# Substitutions in a minibinder against flagellar FliJ

The target was the flagellar FliJ protein of an unclassified Caballeronia: MSASSAASRHLRLWTVLSRVRDVRVQRRLGELARAQRDVQSAQTALGHAIGQCELHAAQLAGLQDWRASGPHGPEMWRHARERHRQREAVLAREADTAREGLAAALREAHAIRAALRREMHARDDARVRLREVRMKARGQD

The starting design was an 81-residue minibinder: DVKKEMRELFEEVIELIDDLEDEDEEEREEMKKDMRDKYKFYLPQIEKAEEEGDQEKVAKIFDAFLDALETFLEMFISKLK

Computed backbone of the complex, before any changes:
């Protein structure tokens, strides 16, 4: 069996493996772009949730002024304060959900970056080995 | 796209197995059967995930298929010394 035939098989095997690793890197890059957009969306959602909490908190001063300046009975003020407290709790829970969403998006992006780093190393290694096999094949002419 | 890439890689590996002249025919047929089994296992899962619009699931299934191809190729390369 000739060395040229063995070198040809070795070359073809590394060519296919290099292609598989290239495909993996390219797809992982697409996943990273999507994950980065998901982080941005989660950051925006958290910012909105925090903003709603802040706007609602600012209404408390107006509620205190209403109590002090109006002819309203104490039951009406207590009712309004209780409604404000109930809404405040809802907004706090929504902010917590948004925080959890951002944390999840960040973990996903981190995992994808780690996988991409490993896959790029594997791709680069395959490219080096493919070049070596090509040079050996030509030298065995 | 994903299905096209999957089919092209599968077909290239099948052709590679056929080019292994030093292996006997029985061993080549067993390798091809193993690769066909993996392709038949993952392809319907890809199609279902695509119909559901679940691109994250498509990516995970395709990664598993690529892992199977890499494992096969690396094992063969190690045998060639």
């Amino acid at each position: 069996m000739s060395a040229s035939s063995a070198a040809s098989r070795h070359l073809r095997l590394w060519t296919v493996l290099s292609r598989v690793r290239d495909v993996r890197v390219q797809r992982r890059l697409g996943e990273l772009a999507r994950a980065q957009r998901d982080v941005q969306s989660a950051q925006t959602a958290l910012g909105h949730a925090i903003g709603q909490c802040e706007l609602h908190a600012a209404q408390l001063a107006g509620l205190q002024d209403w109590r002090a300046s109006g002819p309203h009975g104490p039951e009406m003020w207590r009712h309004a304060r209780e409604r404000h407290r109930q809404r405040e709790a809802v907004l706090a829970r929504e902010a917590d959900t948004a925080r959890e969403g951002l944390a999840a998006a960040l973990r996903e992006a981190h995992a994808i970056r780690a996988a991409l780093r490993r896959e790029m190393h594997a791709r680069d290694d395959a490219r080096v080995r493919l070049r070596e096999v090509r040079m050996k094949a030509r030298g065995q002419d | 796209d994903v299905k096209k890439e999957m089919r092209e890689l599968f077909e290239e590996v099948i052709e590679l197995i056929d080019d292994l002249e030093d292996e006997d025919e029985e061993e080549r047929e067993e390798m091809k059967k193993d690769m066909r089994d993996k392709y038949k296992f993952y392809l319907p899962q890809i199609e279902k995930a695509e119909e559901e619009g679940d691109q994250e699931k498509v990516a995970k299934i395709f990664d598993a298929f690529l892992d199977a191809l890499e494992t096969f190729l690396e094992m063969f390369i190690s045998k060639l010394k």

The site lay along a helix near the target's N-terminus, where a hydrophobic strip (L13, W14, V16, L17, V20 and V23) ran among arginines (R9, R12, R19, R21, R24, R27 and R28). The binder met it with its first and third helices and the loop following the first.

All structures and binding effects described here were predicted by computation rather than measured. Each mutant was made from, and compared with, the best design so far, called the baseline.

## Mutant 1

With A59→G and F76→V, predicted engagement of the target intensified. In the binder's third helix, A59 had only grazed target R27 and E31, whereas G59 formed a backbone hydrogen bond to R27, perhaps because losing the methyl group allowed a closer approach. V76 still rested against target L13, while binder D63 lost its backbone hydrogen bond to target R24. Neither substitution was tested alone, and both entered the baseline.

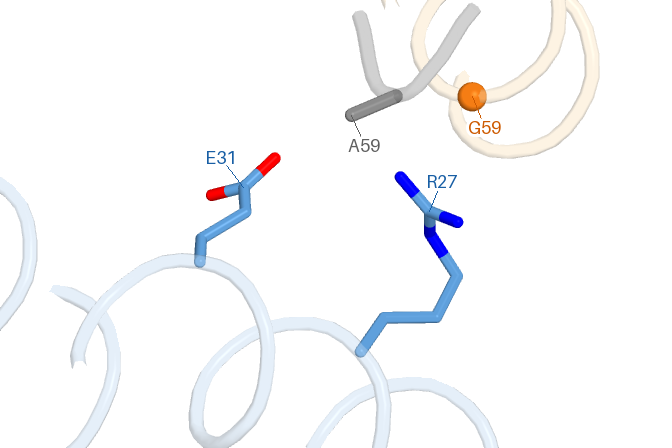
A59→G beside target R27 and E31, with the old side chain in gray, the new in orange and target residues in blue. These views use one predicted model apiece and draw its polar contacts as dashes; the discussion ignores those that don't recur across predictions.

## Mutant 2

For E21→R, F62→A, D67→N and I77→L, the computed verdict was an equivalent binder. In the third helix, A62 lost the packing against target V23 and R27, N67 lost the salt bridge to target R24, and L77 held target L13 and W14 but not L17. Loop position 21 stayed peripheral. The contacts did not explain why these losses were tolerated, and the baseline stood.

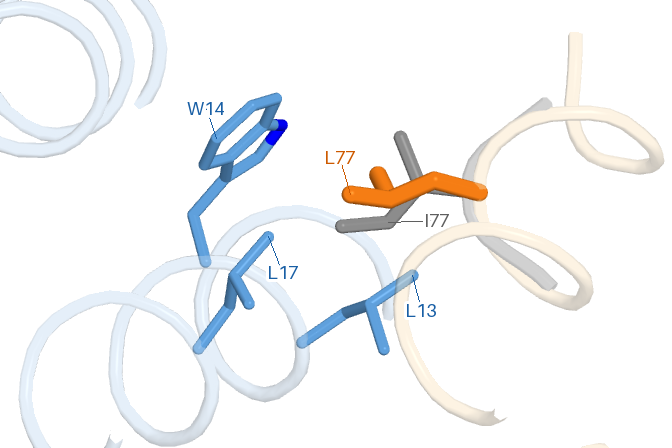
I77→L beside target L13, W14 and L17.

## Mutant 3

The form carrying E8→S, E15→R, L16→K and L66→I was predicted to perform on a par with the baseline, which was retained. In the first helix, S8 replaced a salt bridge to target R19 with a hydrogen bond, and R15 lost the bridge to target R12. Binder K16 lay against target R12 and V16, plausibly using its hydrocarbon stem. Third-helix I66 kept target R24 but released V20 and V23.

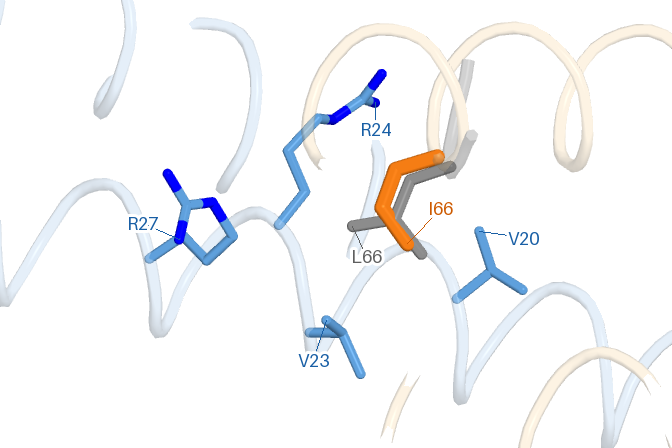
L66→I beside target V20, V23, R24 and R27.

## Mutant 4

In a word, the predicted effect of L9→M and E12→L was neutral. The binder's flexible M9 reached beyond target R19 to V20 and V23, but L12 surrendered a salt bridge to R19 and contact with target V16. Gain and loss in the first helix may have cancelled, and neither substitution was kept.

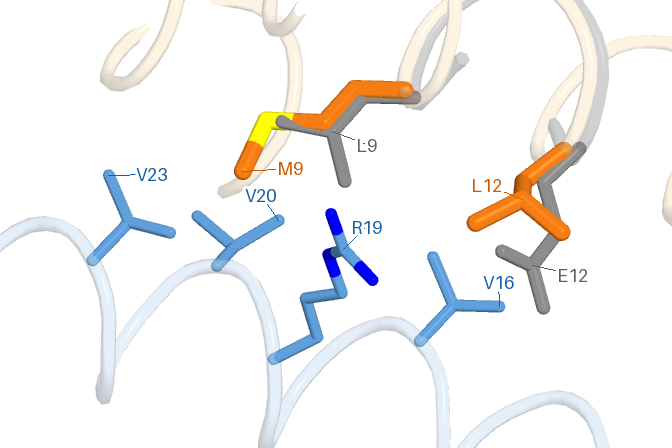
L9→M and E12→L beside target V16, R19, V20 and V23.

## Mutant 5

With D63→R and E70→L, modelled engagement persisted essentially unchanged. Reversing the charge at binder position 63 exchanged salt bridges to target R27 and R28 for one to E31, and put like charge near R28. Further along the third helix, L70 traded bridges to target R21 and R24 for wider packing across L17, V20 and R21. Neither exchange was adopted.

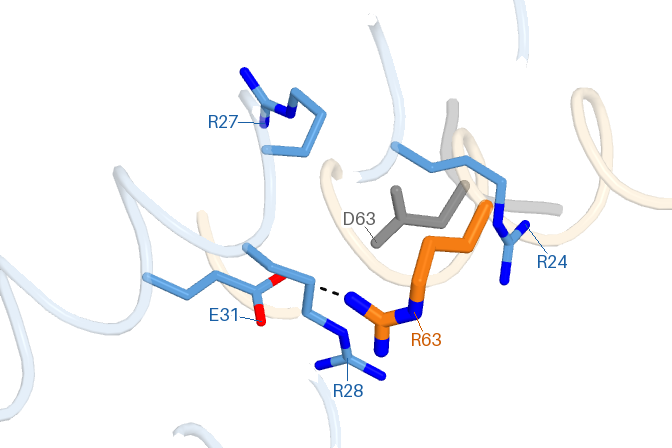
D63→R beside target R24, R27, R28 and E31.

## Mutant 6

For E8→N, L16→R, E21→Q and F62→L, the predicted verdict was an equivalent binder, leaving the baseline in place. Binder R16 lay along target R12, L13 and V16, and this packing may have offset repulsion from R12. Binder positions 8 and 15 lost their salt bridges, Q21 made no lasting contact, and the smaller L62 reached target R27 but no longer V23.

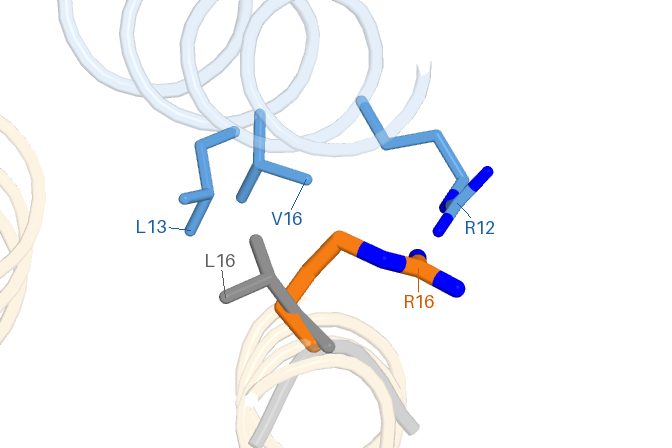
L16→R beside target R12, L13 and V16.

## Mutant 7

The form with E5→K, L20→D, L73→M and V76→A performed level with the baseline in the predictions and was set aside. Binder K5 lost target V23, while loop residue D20 bridged to target R9 in place of binder D22. As A76 withdrew from target L13, M73 extended to it, suggesting that one hydrophobic side chain could cover for its neighbour.

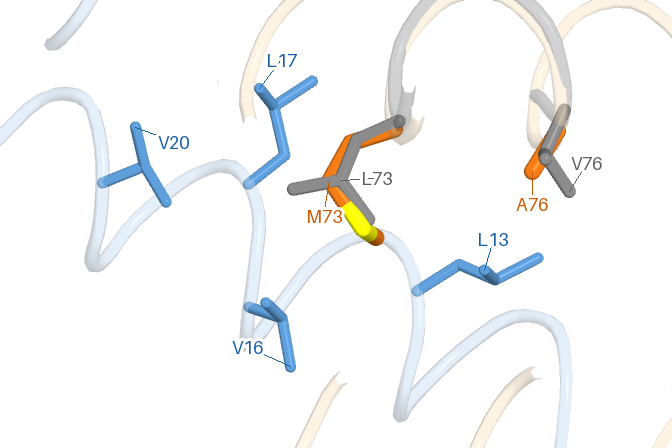
L73→M and V76→A beside target L13, V16, L17 and V20.

## Mutant 8

The computed effect of D22→E and I77→A was best summed up as neutral, and neither was kept. The longer acid in the binder's loop preserved the salt bridge to target R9. Binder A77 gave up most contact with target L13, W14 and L17, although binder L73 gained contact with L13, possibly in compensation.

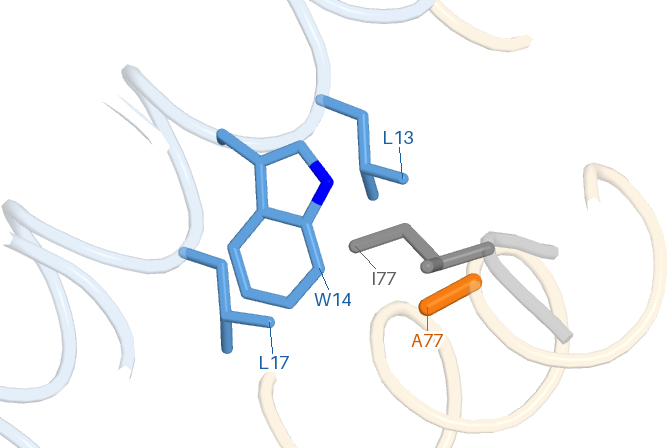
I77→A beside target L13, W14 and L17.

## Mutant 9

With L9→E and D63→Q, predicted engagement waned, so the baseline stood. Binder E9 replaced packing against target R19 with a salt bridge, but binder E8 lost its own bridge to that arginine. Q63 hydrogen-bonded to the backbone of target R24 while forfeiting the bridges to R27 and R28, and binder G59 lost its hydrogen bond. Together these losses may have outweighed a new bridge from binder E56 to target R34.

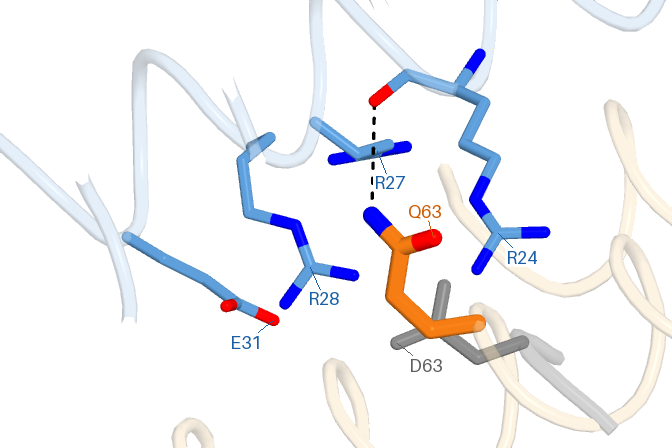
D63→Q beside target R24, R27, R28 and E31.

## Mutant 10

For E8→Y, E12→Y, D63→Y and L66→K, the computed verdict was a severely impaired binder, which was discarded. It could not be placed reliably on the target, so its contacts were unknown. Bulky tyrosines had replaced acids paired with target R19, R27 and R28, and lysine brought charge where leucine had met target V20 and V23. Any of these changes could have contributed.

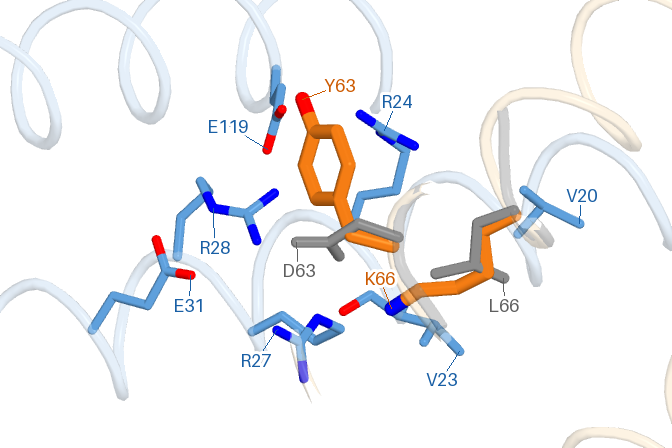
D63→Y and L66→K, laid onto the earlier design's pose, near target V20, V23, R24, R27, R28 and E31.

## Mutant 11

The D22→L and K60→R form was predicted to perform about as well as the baseline and did not replace it. Binder L22 let go of target M1 and R9, while third-helix R60, like the lysine before it, only brushed target R27. The loop's salt bridge to R9 therefore appeared dispensable.

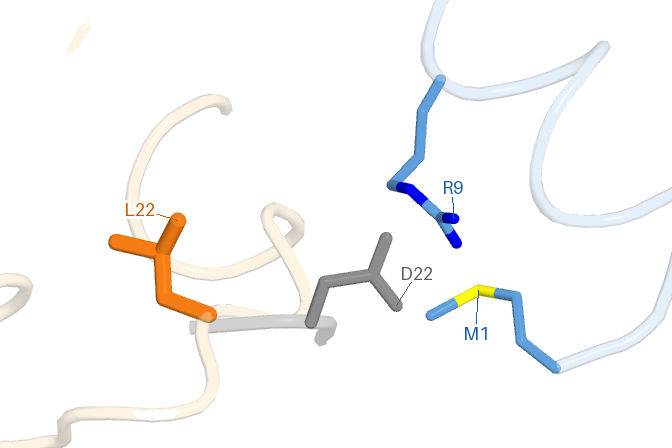
D22→L beside target M1 and R9.

## Mutant 12

For D67→N and L73→F, the prediction came down to one word: neutral. Binder N67 held target R24 by a hydrogen bond instead of a salt bridge. The larger F73 added target L13 to V16 and L17, but binder L66 lost target V20 and V23. The ring seemed to fit without net benefit, and the baseline remained.

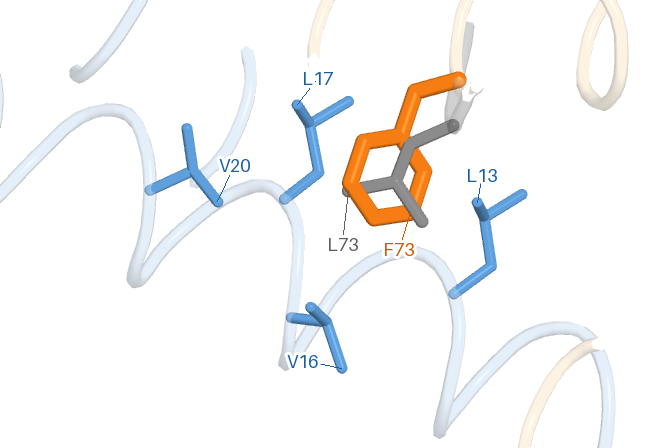
L73→F beside target L13, V16, L17 and V20.

## Mutant 13

With E8→K and D67→E, computed engagement persisted much as before, and neither was carried forward. Binder K8 lost contact with target R19, as expected of like charges. E67 kept its negative charge yet merely lay against target R24, suggesting that side-chain length mattered for forming that salt bridge.

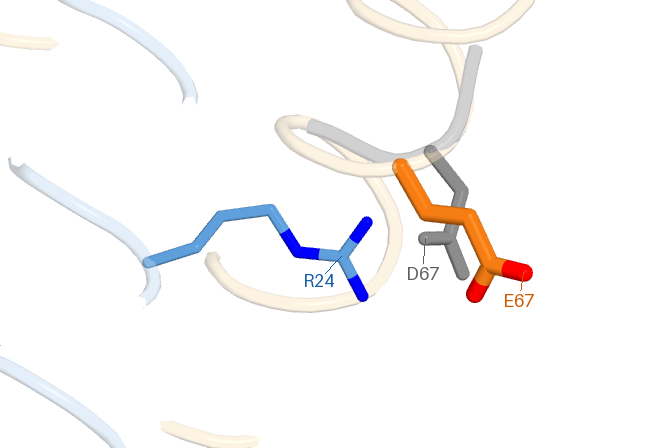
D67→E beside target R24.

## Mutant 14

For E12→R, D22→A, L73→R and L80→M, the predicted verdict was a greatly impaired binder, and the baseline stood. No trustworthy model of the complex emerged. Binder L73 had covered target V16 and L17, so burying a charge there was a plausible cause. However, the acids paired with target R19 and R9 were removed too, and no single substitution could be blamed.

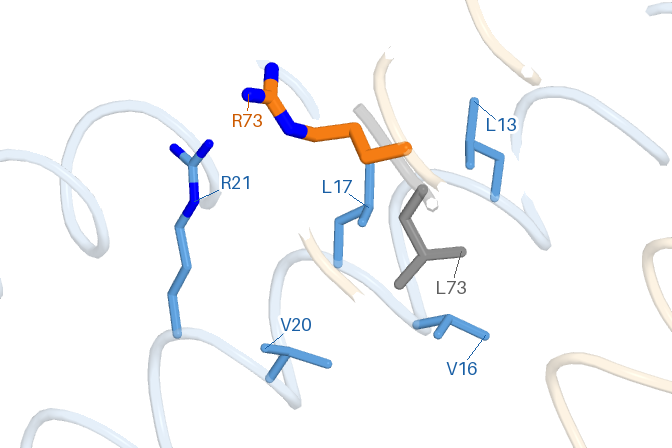
L73→R beside target L13, V16, L17, V20 and R21.

## Mutant 15

The form bearing E5→T, E12→L, E21→P and L80→M roughly matched the baseline in predicted performance and was not adopted. Binder T5 retained target V23, L12 retained target V16, and M80, ending the third helix, retained target H10 and L13. Loop residue P21 settled against target R9. Salt bridges to target R9, R12 and R19 were lost, apparently at little net cost.

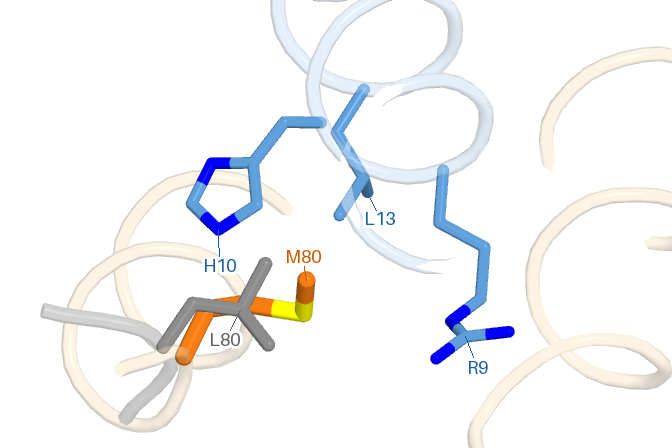
L80→M beside target R9, H10 and L13.

## Mutant 16

Taken together, L20→M, E21→A, K60→R and E70→I were, in a word, neutral in the predictions, and none was kept. Binder positions 20, 21 and 60 remained marginal. I70 exchanged its salt bridges for packing against target L17, V20 and R21, as leucine had, while binder D63 picked up a bridge to target R24, perhaps softening the loss.

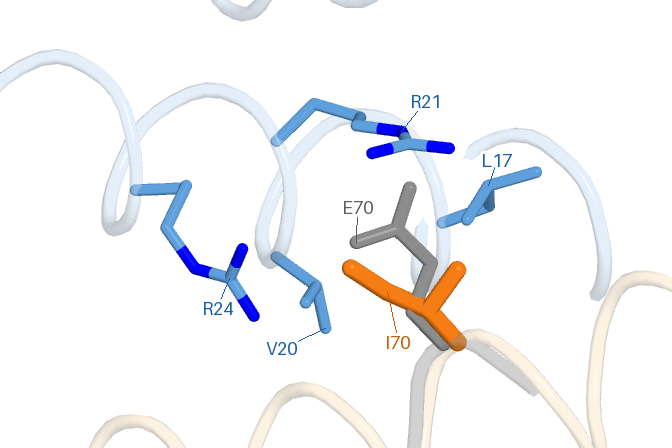
E70→I beside target L17, V20, R21 and R24.

## Mutant 17

With K3→P, E12→K, D19→Y and E70→D, predicted engagement intensified, and all four entered the baseline. In the first helix, P3 made no lasting contact, K12 lost the bridge to target R19, and Y19 lay against target R12 instead of forming a salt bridge. The shorter D70 kept its bridges to target R21 and R24 but released L17. Aromatic rings can pair favorably with arginine, which may have helped, but the contacts mostly showed losses and did not establish the cause.

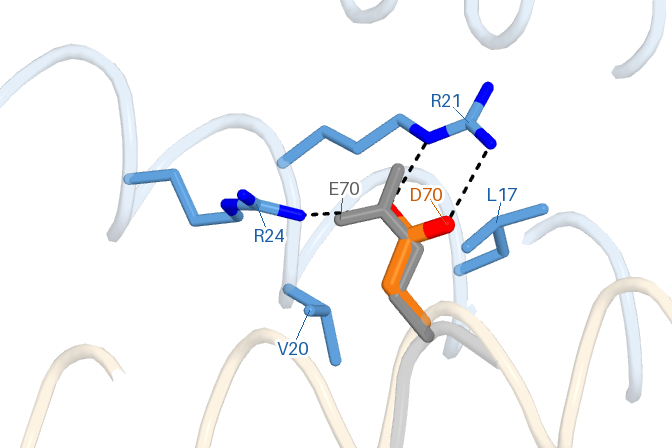
E70→D beside target L17, V20, R21 and R24.

## The final design and what the target wants

The best design overall was mutant 17, which carried K3→P, E12→K, D19→Y, A59→G, E70→D and F76→V. Its interface was modelled with confidence, and it was predicted to bind better than the starting design.

Its sequence was: DVPKEMRELFEKVIELIDYLEDEDEEEREEMKKDMRDKYKFYLPQIEKAEEEGDQEKVGKIFDAFLDALDTFLEMVISKLK

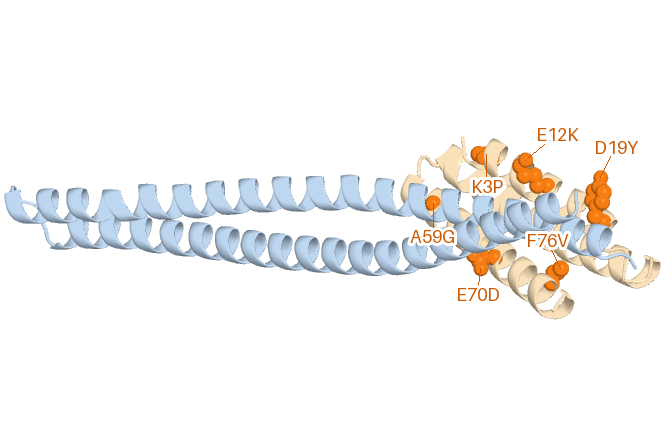
The final complex, with the target in pale blue, the binder in pale orange and side chains that differ from the start as orange spheres.

The predictions favored a hydrophobic face along the target's nonpolar strip, built from binder positions 16, 62, 66, 69, 73, 76, 77 and 80. Size was negotiable: position 73 accepted methionine or phenylalanine, and alanine was tolerated at 62, 76 or 77 in separate mutants.

Around that face, the favored design set acids at binder positions 63, 67, 70 and 74 against target R21, R24, R27 and R28, with loop acids at 21 and 22 meeting target R9. Many individual salt bridges were replaceable. Glycine at 59 and tyrosine at 19 accompanied predicted gains, though only alongside other substitutions.

The predictions argued for avoiding positive charge at binder positions 66 and 73, removal of the acids at 8, 12 and 63 together, and an acid at 9 combined with a neutral residue at 63. Each of these cautions was inferred from mutants with several substitutions.